# Shaping a minibinder against stringent starvation protein B

Our target is stringent starvation protein B, a bacterial adaptor that delivers tagged proteins to the ClpXP protease. The site is a largely hydrophobic face of strands, bordered by loops, charged residues and a long acidic tail.

Here is the target: MARSIDYGNLMHRAMRGLIQSVLEDVAEHGLPGAHHFFITFDTTHPDVAMADWLRARYPQEMTVVIQHWYENLSADDHGFSVTLNFGNQPEPLVIPFDAVRTFVDPSVEFGLRFETHEEDEEEETGGDEDPDGDDEPPRHDAQVVSLDKFRK

And here is our starting binder, a helical protein of 82 residues: SSRAEAIRLLIEAFKRAGNDRERQREIVSAFYRILRRASRSQRRREFYRFVYRLMLRMIEAGDPEVVLAFMEALEDKVARSQ

Backbone model:
Amino acid sequence: MARSIDYGNLMHRAMRGLIQSVLEDVAEHGLPGAHHFFITFDTTHPDVAMADWLRARYPQEMTVVIQHWYENLSADDHGFSVTLNFGNQPEPLVIPFDAVRTFVDPSVEFGLRFETHEEDEEEETGGDEDPDGDDEPPRHDAQVVSLDKFRK
Amino acid sequence: SSRAEAIRLLIEAFKRAGNDRERQREIVSAFYRILRRASRSQRRREFYRFVYRLMLRMIEAGDPEVVLAFMEALEDKVARSQ
């Protein structure tokens, strides 16, 4: 049997650890500055706990926003829990990291993508209409970290 | 600036689109093109493309409130960079 390094699995674990560390820090200290999170997850995952009416509205995936109001945020090595408002209805959610598909912080233009679905190879479409100079490379490097780059 | 005004107008148009998914996709596409054209680095363009595709998936899922939240978050970021 040929041994090989599974960079995809290693990166998946690193990205889970990153999200866990961020959410543990926010649970303890609150959201710093203008940070806020958009987290998309697979609602069909068996370890997701959410109310039936939310499952009916979001039968395949759901995006939650951690920003203005949240309570009971906690995270461990399995996943995170949080209570959020949906139309003035506070709802507790339990979300395993294995269900998370994306994690986005728009305030610093940062994103994590765990699985490729309809996303293909990078398109070299010449869609750049004005390649002006960069704004500010040192502190605001926009980036998306994706598992599909590490599976090849 | 005219770019900020266009973004603001697109956000208001999205609020008025209700559940018209085709109109929602048209507005989000126009919103993305403004951000992409304003972007000065490949990394920023990649981020906006990633978010654009997420917003399209949210429209397909019937969740315009999250799309609006994305648009407003990106408007705030653009406003801060003047």

Every structure and outcome we discuss comes from computation, not measurement.

The binder docks mainly through its third and fourth helices. Helix 3 lays Phe47 and Phe50 against the target's Val104 and Val144, while helix 4 covers target Phe38. Each step makes one or more swaps in the incumbent, our best design so far, and is judged against it.

## 1. Tyr48 to Leu and Lys77 to Asp

Following Tyr48 to Leu and Lys77 to Asp, the target is predicted to be bound far worse than by the starting design. On helix 3, Tyr48 hydrogen-bonds to target Glu109, whereas leucine finds no lasting partner. On helix 4, Lys77 gives up its hydrogen bond to the backbone of target Ser107, and aspartate puts a negative charge beside Glu109. The binder also shifts. Lost bonds and repulsion could both contribute.

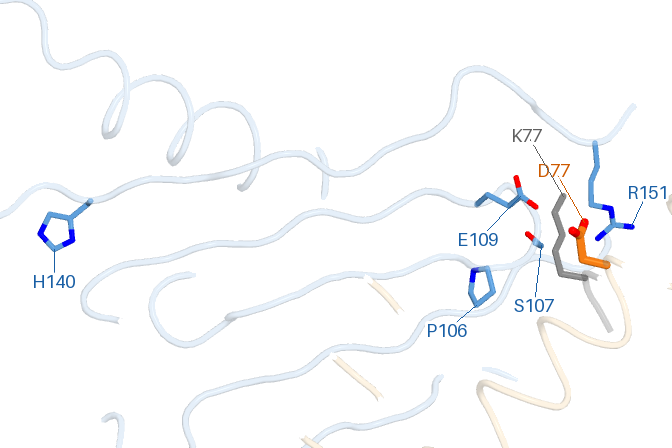
Lys77 to Asp, with the old side chain gray, the new one orange, and target residues including Ser107 and Glu109 blue. Here and below, any dashes link polar atoms that lie close in one sampled model; a bond that most other predictions lack is treated as absent in the text.

## 2. Ile7 to Leu and Arg53 to Glu

Under Ile7 to Leu and Arg53 to Glu, the computed affinity moves sharply downward. Ile7, in helix 1, has no stable contact with the target, while Arg53, in helix 3, forms a salt bridge with target Glu123. The variant cannot be placed reliably. Reversing a charge beside an acidic tail is a plausible cause, though we cannot separate the swaps.

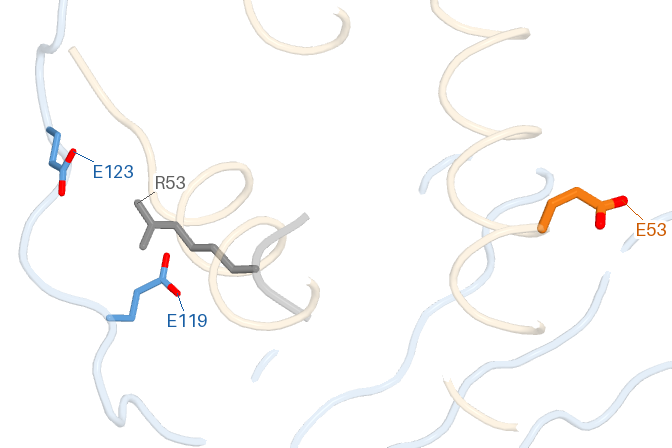
Arg53 to Glu, overlaid on the earlier pose, near target Glu119 and Glu123.

## 3. Met58 to Arg

Met58 to Arg is likely a wash for predicted affinity. The methionine, on helix 3, rests against target Thr63. Arginine instead forms a salt bridge with target Glu61, and the binder settles differently. Perhaps the new charge pair just repays the lost packing. We keep the starting design.

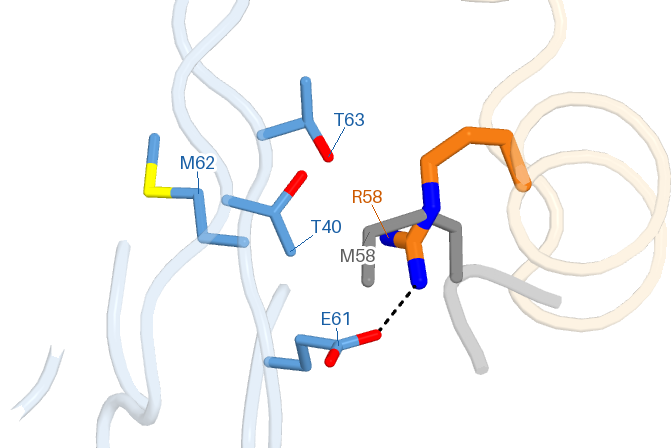
Met58 to Arg beside target Thr40, Glu61 and Thr63.

## 4. Arg44 to Gln and Met58 to Arg

Together, Arg44 to Gln and Met58 to Arg in the binder are expected to raise affinity for the target. Position 44, also on helix 3, trades its salt bridge with target Glu109 for a hydrogen bond and lets go of target Ala142. Arg58 pairs with target Glu61 and now hydrogen-bonds to Thr63 too. Elsewhere, binder Phe47 gains target Pro106, while binder Phe70 loses target Val104.

Since Arg58 alone makes little difference, Gln44 appears to tip the balance, by itself or in partnership. Both swaps enter the new incumbent.

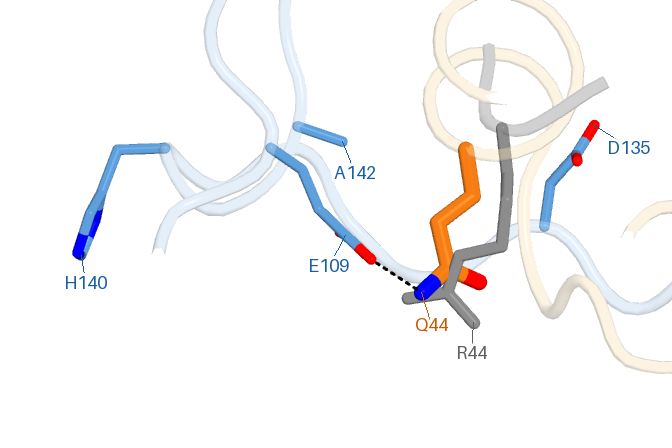
Arg44 to Gln beside target Glu109, His140 and Ala142.

## 5. Asp63 to Val

In silico, the Asp63 to Val variant's affinity declines steeply relative to the incumbent. Asp63 sits in the loop between helices 3 and 4, touching target Tyr58 and hydrogen-bonding to it. Valine still touches, but its side chain cannot make that bond, and binder Lys77 stops leaning on target Ser107. Aspartate may suit both the polar neighbor and the shape of the loop.

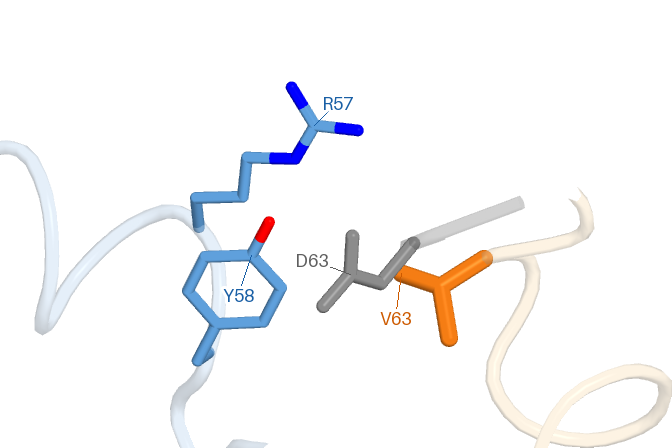
Asp63 to Val beside target Arg57 and Tyr58.

## 6. Phe70 to Tyr

Following Phe70 to Tyr, the target is predicted to be bound better than by the incumbent. Either ring, projecting from helix 4, lies against target Phe38, and farther away binder Gln44 picks up target Ala142. The added hydroxyl shows no hydrogen bond to the target, so the local contacts do not explain the gain. We carry Tyr70 forward with Gln44 and Arg58.

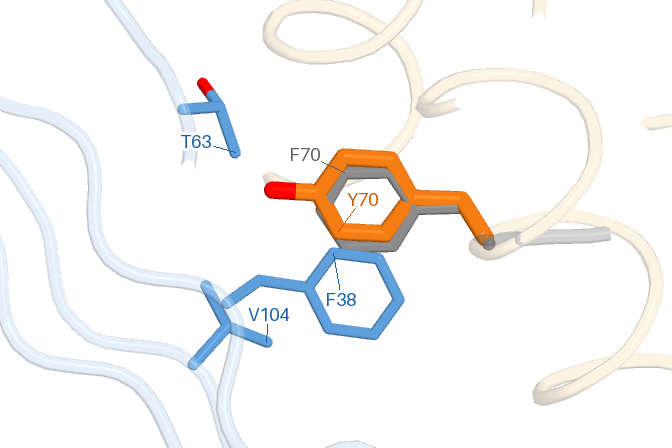
Phe70 to Tyr among target Phe38, Thr63 and Val104.

## 7. Ala69 to Leu

Under Ala69 to Leu, the modelled affinity moves a long way downward. This helix 4 alanine sits against target Phe38. Leucine reaches target Val65 as well, but binder Arg40 loses its salt bridge with target Glu136, and binder Gln44 loses target Ala142. Extra bulk in a close fit may be disturbing distant parts of the interface.

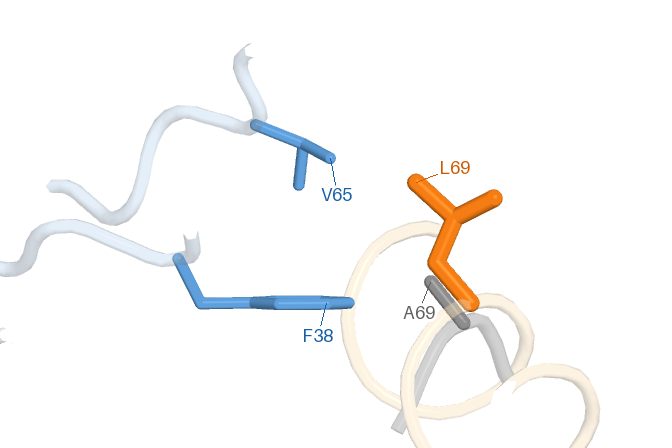
Ala69 to Leu beside target Phe38 and Val65.

## 8. Phe47 to Met

Phe47 to Met is likely a major setback for predicted binding. From helix 3, the ring nestles among the target's Val104, Pro106, Glu109, Phe110 and Val144. With methionine, no dependable binding arrangement emerges. Being hydrophobic is apparently not enough: this patch seems to need a broad, rigid ring.

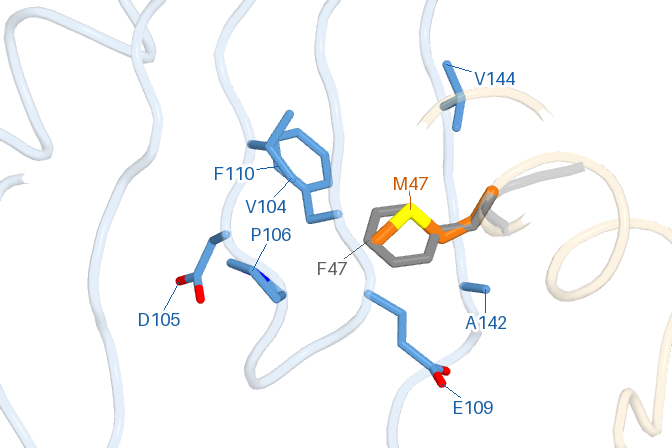
Phe47 to Met, overlaid on the earlier pose, among target Val104, Pro106, Phe110 and Val144.

## 9. Tyr70 to Gln

Tyr70 to Gln in the binder is expected to lower affinity greatly. We remove the ring that meets target Phe38, and the binder's placement becomes uncertain. Glutamine is polar but lacks the flat surface that phenylalanine and tyrosine share, which suggests that aromatic packing is this position's main job.

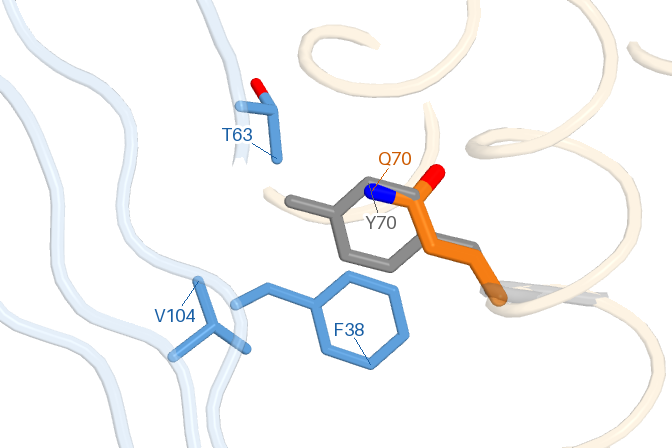
Tyr70 to Gln, overlaid on the earlier pose, near target Phe38, Thr63 and Val104.

## 10. Arg40 to Lys and Arg58 to Ala

In silico, affinity with Arg40 to Lys and Arg58 to Ala is on par with the incumbent's. Arg40, in the loop before helix 3, forms a salt bridge with target Glu136, while lysine only brushes the tail. Ala58 gives up the bonds to target Glu61 and Thr63, and binder Val66 leaves target Phe38. These interactions look dispensable, unless the swaps offset each other. The incumbent stays.

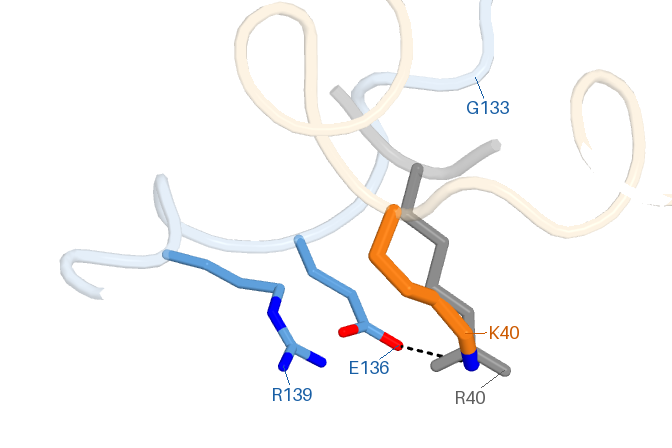
Arg40 to Lys near target Gly133, Glu136 and Arg139.

## 11. Gln44 to Trp

Following Gln44 to Trp, we expect the target to be bound far worse than by the incumbent. Glutamine's hydrogen bond to target Glu109 disappears, and the indole lies against target His140 and Ala142. New contacts form elsewhere, including a salt bridge from binder Lys77 to Glu109, without making up the loss. Taking arginine into account too, this position seems to prefer a smaller polar side chain.

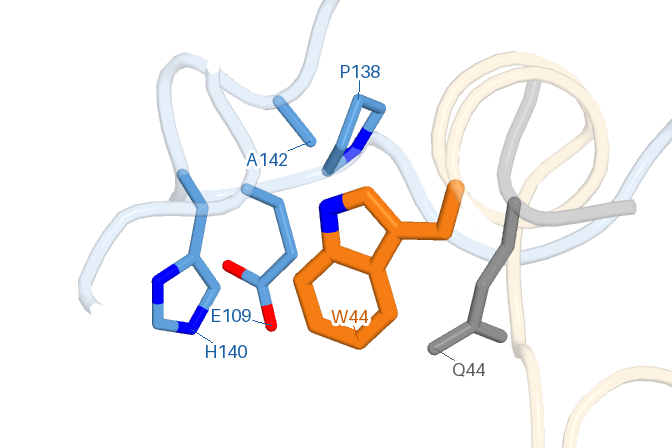
Gln44 to Trp among target Glu109, His140 and Ala142.

## 12. Glu46 to Tyr

Under Glu46 to Tyr, the predicted affinity moves downward. This helix 3 position only grazes the target, at Val144 before and Pro137 after. Yet the binder shifts, its Arg40 parts from target Glu136, and its Arg43 and Gln44 leave target Ala142. The cost is probably indirect, arising from how the whole helix sits.

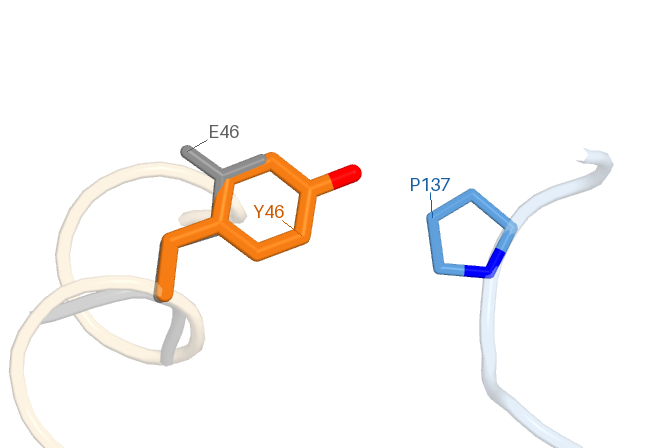
Glu46 to Tyr near target Pro137, with the old binder overlaid on the new pose.

## 13. Tyr32 to His and Arg57 to Trp

Combining Tyr32 to His with Arg57 to Trp is likely a large setback for computed affinity. In helix 2, Tyr32 skims target Glu124, and histidine holds no contact. In helix 3, Arg57 forms salt bridges with target Glu61 and Glu115. Tryptophan replaces them with packing against target Thr40 and Glu61 and a hydrogen bond to the latter. The binder moves, again losing contacts with target Glu136 and Ala142. The missing charge may matter, but either swap could be responsible.

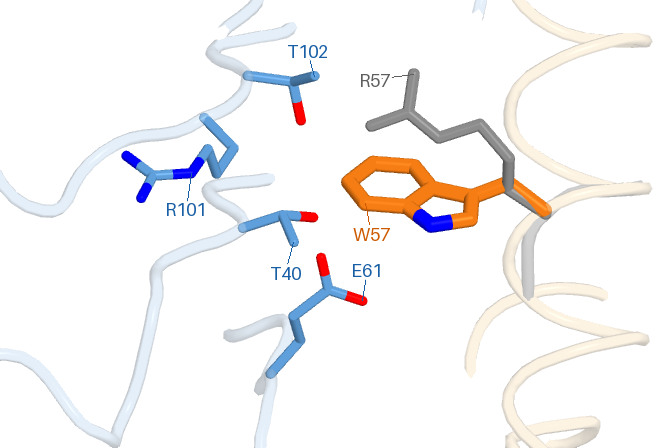
Arg57 to Trp near target Thr40, Glu61 and Arg101, with the old binder overlaid on the new pose.

## 14. Lys77 to Arg

Lys77 to Arg in the binder is expected to leave affinity about intact. Lysine hydrogen-bonds to the backbone of target Ser107, while arginine instead makes a salt bridge with target Glu109. Binder Arg53 also comes near the like-charged target Arg113. Either positive residue seems to serve at position 77, and we retain lysine.

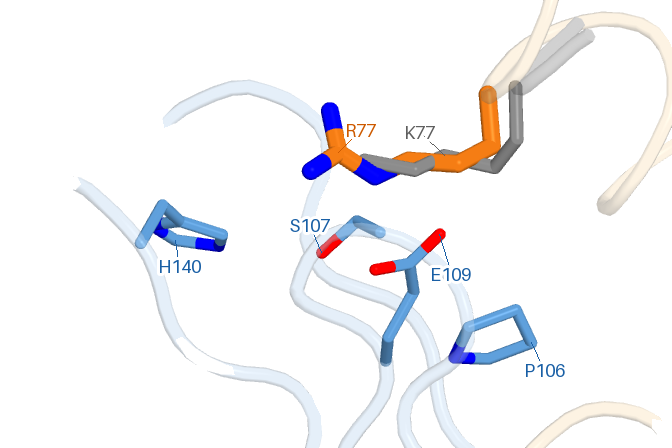
Lys77 to Arg beside target Ser107 and Glu109.

## 15. Arg45 to Asn and Phe47 to Trp

In silico, the variant with Arg45 to Asn and Phe47 to Trp roughly matches the incumbent's affinity. Position 45, on helix 3, scarcely reaches target Asp130 either way. Trp47 keeps all of phenylalanine's partners and adds target Ala142, consistent with a patch that welcomes aromatic rings. Meanwhile, binder Arg40 loses its salt bridge to target Glu136, and binder Tyr48 its hydrogen bond to target Glu109. Neither swap is carried forward.

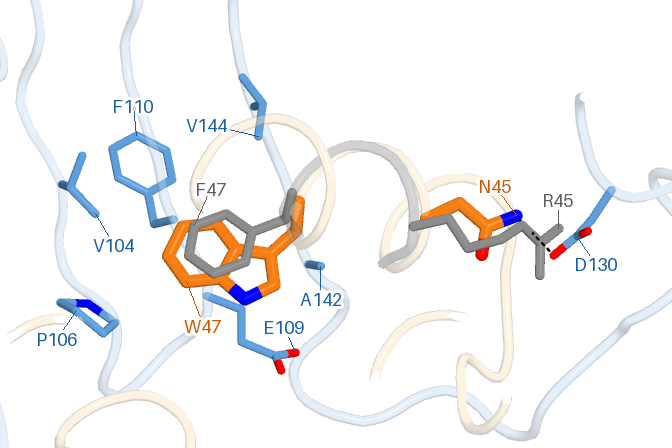
Phe47 to Trp and Arg45 to Asn, with target residues including Val104, Phe110, Asp130 and Ala142.

## 16. Phe47 to Trp and Asp63 to Lys

Following Phe47 to Trp and Asp63 to Lys, the target is predicted to be bound far worse than by the incumbent. No trustworthy complex emerges, so we cannot read the new contacts. Because Trp47 is tolerated in step 15, suspicion falls on Lys63, which replaces the aspartate lying against target Tyr58. That agrees with the valine result, though lysine is not tested alone.

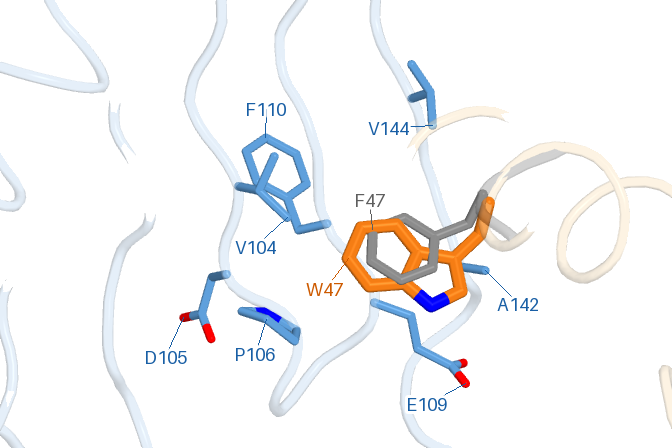
Phe47 to Trp, overlaid on the earlier pose, among target Val104, Pro106, Phe110 and Val144.

## 17. Arg57 to Ala

Under Arg57 to Ala, the computed affinity moves downward. Alanine is too short to keep the salt bridges with target Glu61 and Glu115 or the packing against target His117, and binder Val66 slips off target Phe38. Arginine's interactions apparently outweigh any repulsion from the nearby target Arg101.

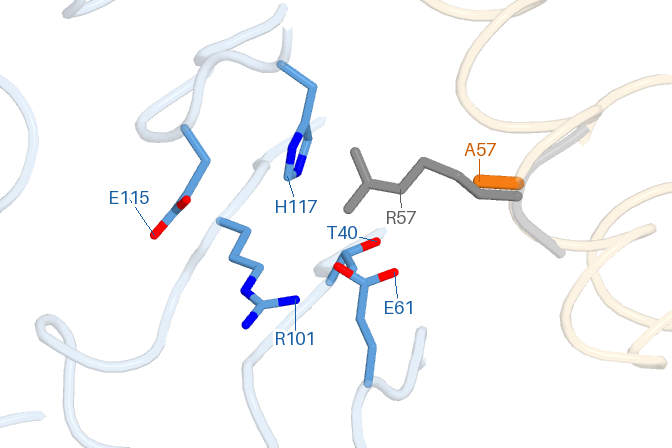
Arg57 to Ala among target Glu61, Arg101, Glu115 and His117.

## What this target wants

Our best design is the one from step 6, carrying Arg44 to Gln, Met58 to Arg and Phe70 to Tyr. It is predicted to bind far better than the start, with a confidently modelled interface.

Here is its sequence: SSRAEAIRLLIEAFKRAGNDRERQREIVSAFYRILRRASRSQRQREFYRFVYRLMLRRIEAGDPEVVLAYMEALEDKVARSQ

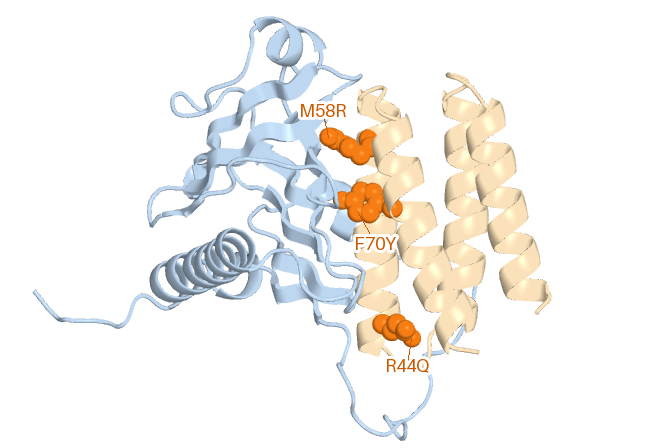
The final complex, with the target pale blue, the binder pale orange, and the changed side chains Gln44, Arg58 and Tyr70 as orange spheres.

The predictions favor an aromatic center. Binder position 47 wants a ring against target Val104 and Phe110: phenylalanine, or apparently tryptophan. Position 70 wants one against target Phe38, with tyrosine ahead of phenylalanine. Binder Phe50 also sits on the strand face, though no swap tests it.

Around that center, they favor glutamine at binder position 44 and a positive side chain at 77, both facing target Glu109. They also favor arginine at 57 for target Glu61 and Glu115, aspartate at 63 beside target Tyr58, and a small residue at 69. The salt bridges from binder positions 40 and 58 look more negotiable.

Finally, the predictions argue against removing the rings at binder positions 47 and 70, adding bulk at 44, 46 or 69, and, more tentatively, pointing acidic side chains at the target's glutamates.